The surface this nanobody covers on its target, a small CPxCG-related zinc finger protein from Halobacteria, is formed by two helices and a short loop. Structures and binding changes here all come from computer prediction, not measurement.

Target sequence: MNCPHCQTPLLRFPVADEWRPHLPEDSPGAAICPTCLTLEPDPDPPSTTPDFGEIGEPFPEGEAAVPMAVAIGLLDSLALNRAEISELFAAVEEAGTDPLLVLDRLATTGGVDSRVDLQGRRQQLEQLLE

Starting nanobody: QVQLVETGGGLVQAGGSLRLSCAASGNISILYIMGWFRQAPGKQRELVAAIIGYDDPEYADSVKGRFTISRDNTKGSVYLQMNSLKPEDTAVYYCAAIKIGNRGGDFDYWGRGTQVTVSS

Folding the sequences together gives this model.
């Protein structure tokens, strides 16, 4: 499964039932491009999570990884998705990770070429969520 | 303490254009996202376009390339230029705004709406 924009192999992961309502499409899993951070639905995900470190060193591991990945995919619309992003960020914070700091560090990491302006989204989310 | 008032609606033939205006008054300095929703009879209200701050627009797929949202940072007004109108664009259009610090899903302020009718 390759990114439709970058042709890079996607990082495929299962999505637990609690996070499925946050996906743009009802799907048992999702896939994220490690280069442009585009999120795609995955109707047949692997049983285990991938090495999210392929996105970059600032990206969290453990319980924070999946909600952070889904939240990044939703950044394409703050007007529509900010409630979902807020709930996912709360889960990331409960797992011990600062999601706004992750965005800030990813915005300055080489190899990430997000289709949305991560620096801009980080600043906009700070205004909306804090 | 914020009021939103829409103008510019009306009847237009398919393929035509309209420009909607939304005047904001009151404590408008707290408004961070402004946008337009529409609701056709018997349908759910849907987001048409939004602008984050003054220069970062978002559009529904159904209107991309045809509609342009803009915001005037001196008057607090927001505009929707609607080109290449189709009968399926017929709806009541509502101006709406989100204030700084809103974590919820809903917009904080709503106008009363303006009717747009596109005849075939």

Residues are numbered sequentially, not by an antibody scheme. Every swap is in the binder, and each variant is built on and compared with the incumbent, the leading design at that point.

Q: In CDR3, the backbones of G101 and G104 hydrogen-bond to target Q127 and R82, and R103 contacts target L129. True or false: G101Y, R103G and G104N would boost predicted affinity.

A: False; it stays level, and the starting design remains the incumbent. Y101 keeps its bond and rests against target Q127 and E130, G103 bonds to target L128, and binder G105 takes over at R82. Gains and losses may cancel.

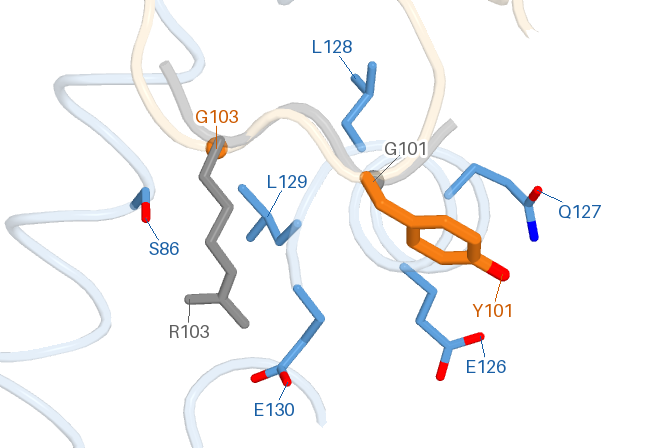
R103G and G101Y near target Q127, L128, L129 and E130, with old side chains gray, new ones orange and target residues blue. Dashes in these pictures mark polar contacts in a single prediction; the text counts only contacts that most of the models share.

Q: E58 in CDR2 hydrogen-bonds to the target's S77–A79 stretch and salt-bridges target R121, while N102 and D106 bond to target R82, and N102 also to L128. Is predicted binding worse or better with E58S, N102W and D106E?

A: Much worse, with no reliable placement. Short, neutral serine cannot replace E58's salt bridge, though any of the swaps could contribute.

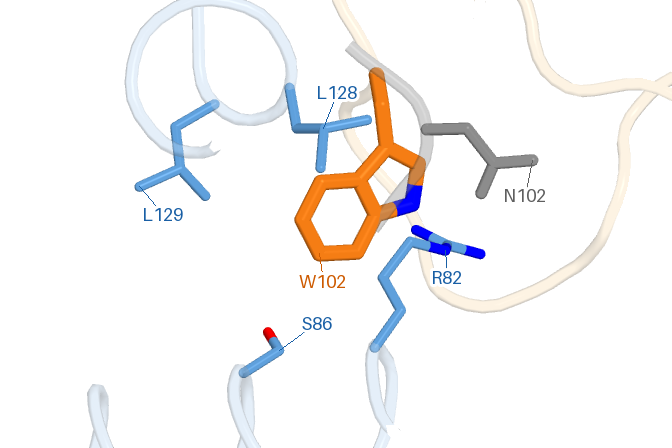
N102W near target R82, S86, L128 and L129.

Q: Near E58 and its polar network, I52 rests against target L78 and Q124, while G105 grazes target R82 and A83. What do I52Y, E58V and G105K do to predicted affinity?

A: They reduce it sharply, leaving the docking uncertain. Valine has no side-chain hydrogen bonds to offer, and lysine may repel R82.

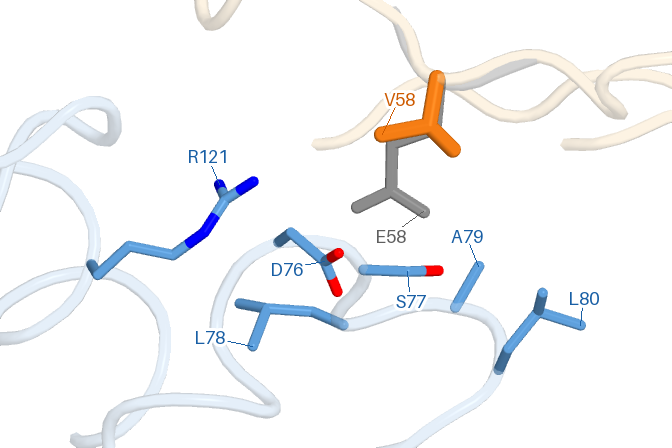
E58V laid onto the incumbent's pose, near target S77, L78, A79 and R121.

Q: I33 in CDR1 lies against target L128, A50 brushes target A79, and F107 brushes target A79 and R82. What's the computed binding outcome of I33D, A50T and F107W?

A: A large reduction, without a dependable pose. Placing a charge against leucine is plausibly costly, but the swaps are not separated.

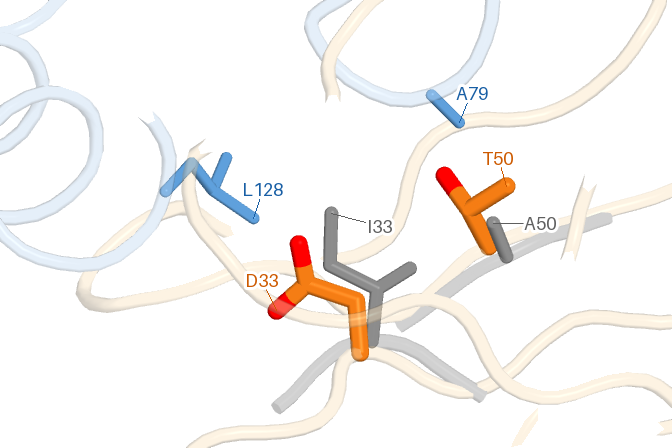
I33D and A50T laid onto the incumbent's pose, near target A79 and L128.

Q: I100 only skims target Q127. Is I100V predicted to harm binding?

A: No, it is likely neutral, and the incumbent stays. Valine skims Q127 too, so the lost carbon apparently does little.

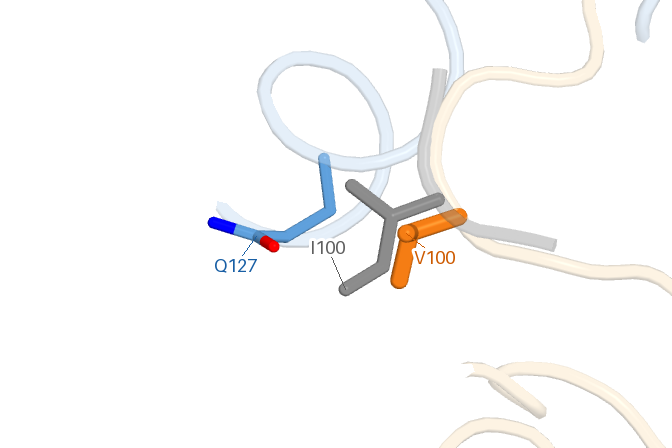
I100V near target Q127.

Q: F107 makes light contact with target A79 and R82. Does F107W alone at least match the incumbent's predicted binding?

A: No, it falls short, and its placement is uncertain. The larger ring may not fit the space that phenylalanine occupies.

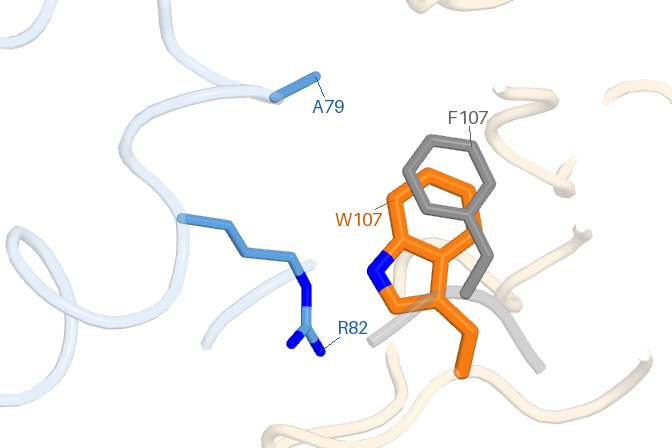
F107W near target A79 and R82.

Q: G101 shares a backbone hydrogen bond with target Q127. True or false: G101D would boost predicted affinity.

A: False; it stays level, and the swap is not kept. D101 makes no lasting contact, but binder R103 gains a bond to target E130 and binder F107 settles against target A79, perhaps compensating.

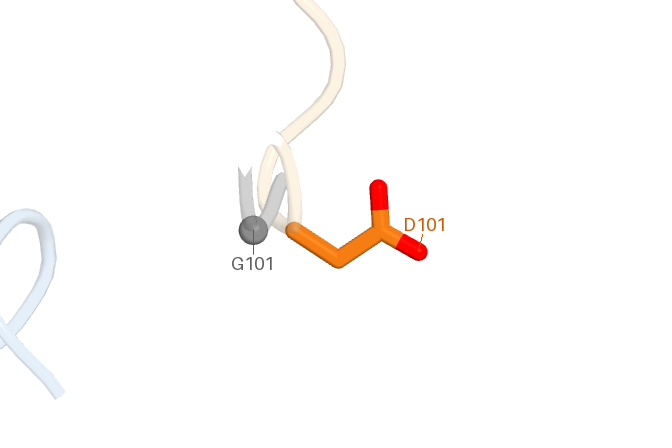
G101D, with the old binder laid onto the new pose and no target residue close enough to draw.

Q: Y32 in CDR1 lies across target Q124, Q127 and L128, while G101 and G104 bond to target Q127 and R82. Is modelled binding worse or better with Y32Q, G101M and G104F?

A: Far worse, with no trustworthy pose. Losing the ring at 32 or crowding CDR3 could be responsible.

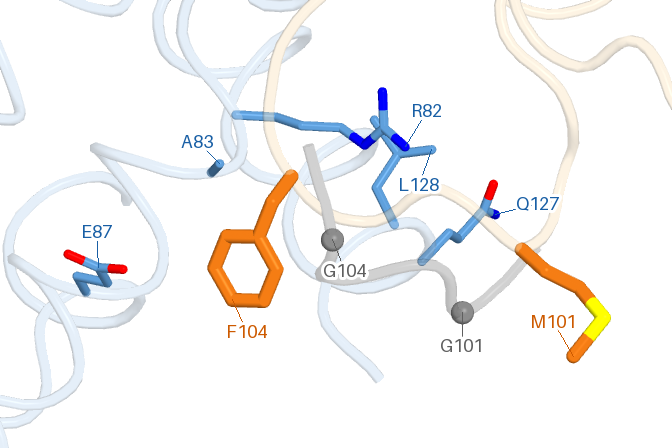
G104F and G101M near target R82, A83, Q127 and L128.

Q: Y32 and I52 both touch target Q124, and N102's backbone bonds to target R82 and L128. What do Y32N, I52K and N102D do to predicted affinity?

A: They reduce it greatly, and no clear docking emerges. Two packing side chains turn polar, and K52 may bring positive charge too near target R121.

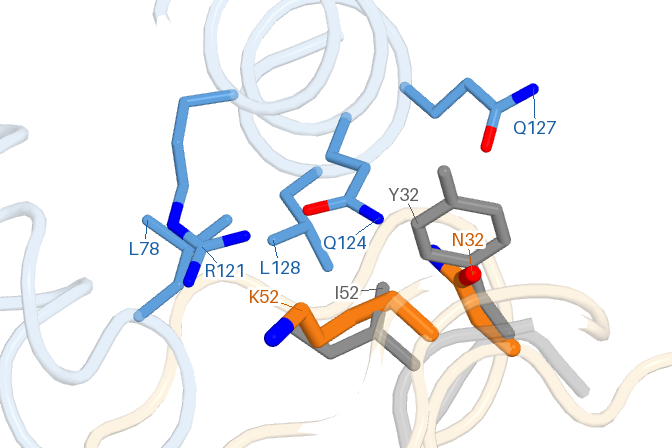
I52K and Y32N near target L78, R121, Q124 and L128.

Q: Y32 and N102 both contact target L128, and G104 bonds to target R82. What's the predicted binding outcome of Y32L, N102W and G104Q?

A: A steep reduction, with the pose unresolved. Leucine may substitute poorly for a flat ring, or tryptophan may distort CDR3.

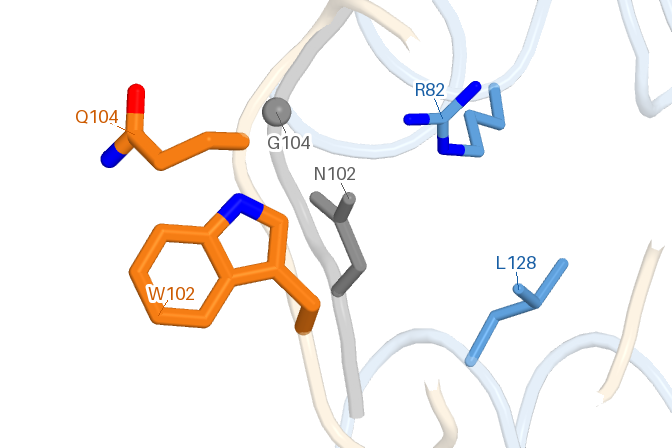
N102W and G104Q near target R82 and L128.

Q: D56 and E58 both salt-bridge target R121, D56 also bonds to target Q124, and G105 grazes target R82 and A83. Are D56Q, E58T and G105E expected to harm binding?

A: Yes, severely, and the binder cannot be placed reliably. Removing both acidic partners of R121 is a plausible cause, though G105E may contribute.

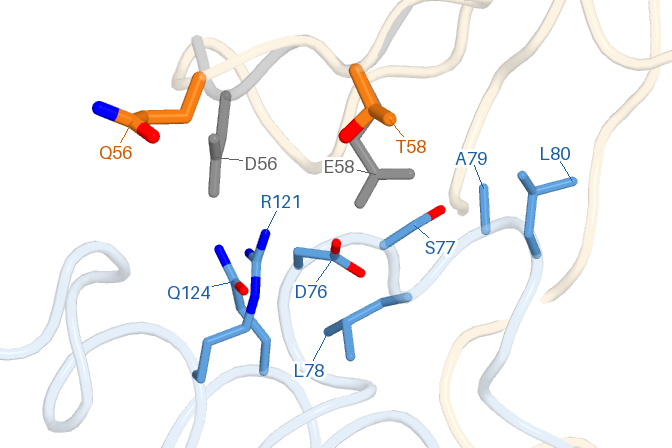
E58T and D56Q laid onto the incumbent's pose, near target S77, A79, R121 and Q124.

Q: Y54 in CDR2 has no consistent contact with the target. Does Y54D at least match the incumbent's predicted binding?

A: No, it falls short. D54 makes no contact either. Binder K64 approaches the like-charged target R115, but it also does so in the harmless G101D variant, so the contacts do not explain the loss.

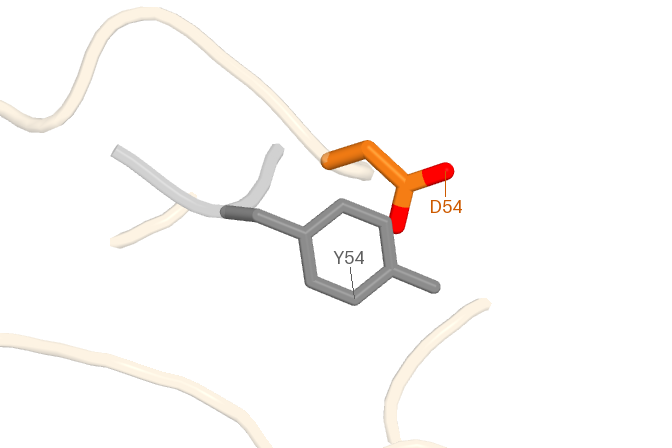
Y54D, with no target residue close enough to draw.

Q: F107 sits lightly against target A79 and R82. True or false: F107G would boost predicted affinity.

A: False; it drops a long way, and the pose becomes unreliable. Since both enlarging and removing this side chain hurt, phenylalanine may be the right size to support CDR3.

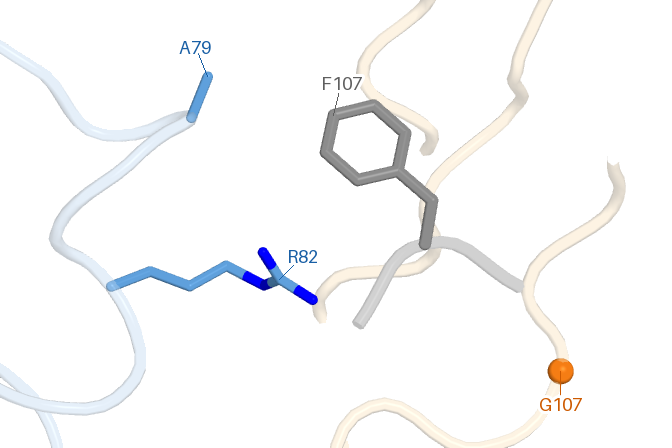
F107G laid onto the incumbent's pose, near target A79 and R82.

Q: G101 bonds to target Q127, G104 bonds to target R82, and F107 brushes target A79 and R82. Is predicted binding worse or better with G101P, G104Y and F107D?

A: Much worse, without a settled pose. The ring at 107 is lost again, and proline and tyrosine may further strain the loop.

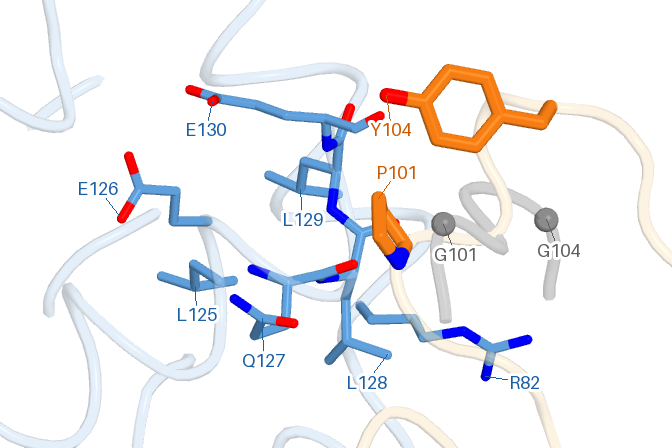
G101P and G104Y laid onto the incumbent's pose, near target R82, Q127, L128 and L129.

Q: A50 and I100 skim target A79 and Q127, respectively, while R103 rests on and bonds to target L129. What do A50W, I100V and R103V do to computed affinity?

A: They reduce it heavily, leaving no credible docking. I100V is harmless alone, so suspicion falls on the others, perhaps on tryptophan filling an alanine's space.

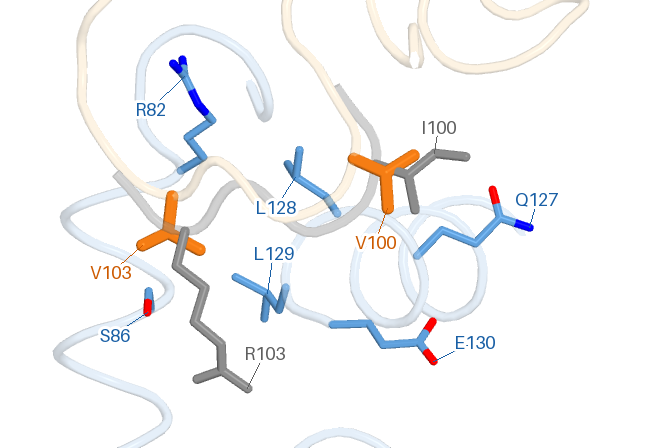
R103V and I100V near target R82, Q127, L128 and L129.

Q: Y32 spreads its ring over target Q124, Q127 and L128. What's the predicted binding outcome of Y32W?

A: An improvement, and this variant becomes the incumbent. W32 hydrogen-bonds to Q124 and stays against L128, while binder I33 shifts from L128 to target A79. Tryptophan probably helps by combining a broad nonpolar face with a hydrogen-bond donor.

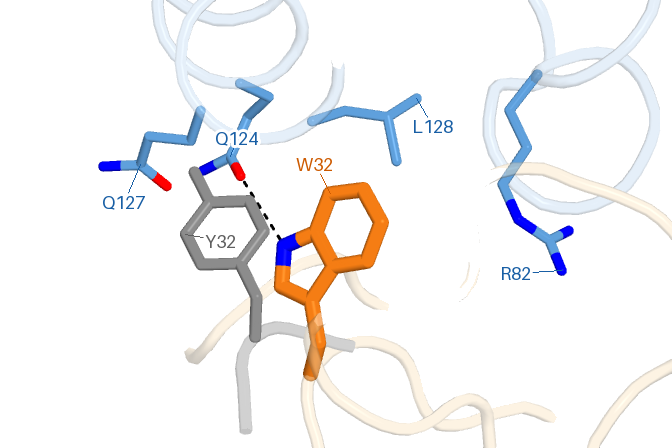
Y32W near target Q124, Q127 and L128.

Q: L31 has no regular target contact, W32 engages target Q124 and L128, and R103 now rests on and bonds to target L128 and L129. Are L31I, W32F and R103N predicted to harm binding?

A: Yes, likely harmful, so the incumbent stays. I31 remains out of contact, F32 covers Q124, Q127 and L128 without a hydrogen bond, and N103 merely rests against L129. The lost bonds may outweigh those regained by binder D56 and G101.

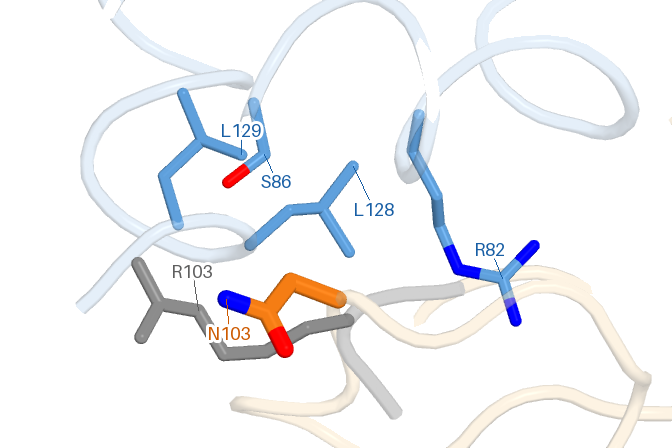
R103N near target R82, S86, L128 and L129.

Q: W32 engages target Q124 and L128, R103 holds target L128 and L129, and G104 now only grazes target R82 and A83. Do W32F, R103N and G104L at least match the incumbent's predicted binding?

A: Yes, they far surpass it and are carried forward. The pose shifts: F32 covers Q124, Q127 and L128, N103 shares a backbone bond with L128, and L104 nestles against target S86, L125, L128 and L129. Since the other two swaps also appear in the previous, weaker variant, leucine filling this largely nonpolar patch is a plausible explanation. G104L is never tested alone, however, so the gain belongs to the combination.

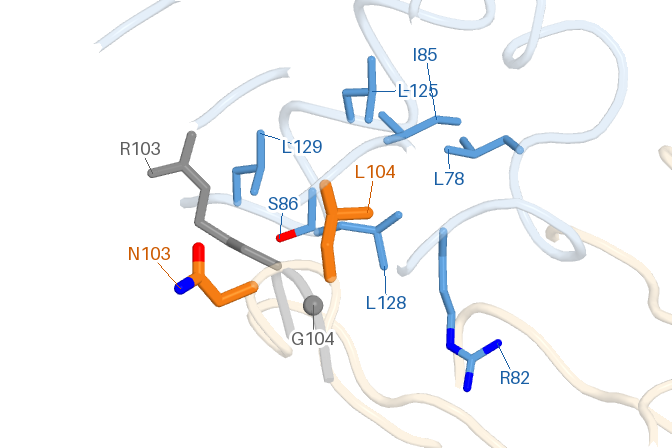
G104L and R103N near target S86, L125, L128 and L129, with the old binder laid onto the new pose.

That variant is the best overall. It differs from the start by Y32F, R103N and G104L, and is predicted to bind far better, with a confidently modelled interface.

Final nanobody: QVQLVETGGGLVQAGGSLRLSCAASGNISILFIMGWFRQAPGKQRELVAAIIGYDDPEYADSVKGRFTISRDNTKGSVYLQMNSLKPEDTAVYYCAAIKIGNNLGDFDYWGRGTQVTVSS

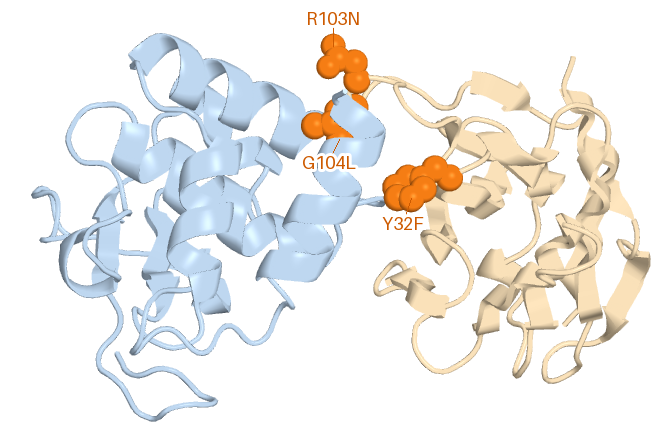
The final complex, with the target pale blue, the binder pale orange and the side chains that differ from the start as orange spheres.

For this target, the predictions favor an aromatic ring at binder position 32, over target Q124 and L128, and leucine at 104, alongside F32 and N103, against the target's L125, L128 and L129. Nonpolar binder residues I33, L47 and I52 cover the target's L78–L80 loop and L128. Acidic binder residues answer the target's arginines: D56 and E58 pair with R121, and D106 with R82. E58 also bonds to the target loop's backbone, while binder positions 101–103 make backbone bonds to target Q127 and L128.

The predictions favor keeping binder F107 and Y54, whose single swaps hurt despite little or no starting contact, whereas I100V and G101D are tolerated. They also argue against removing the acids at 56 and 58, charging positions 33 or 52, dropping the ring at 32, or putting aromatic rings at 50, 102 or 104, although those warnings rest only on combined swaps.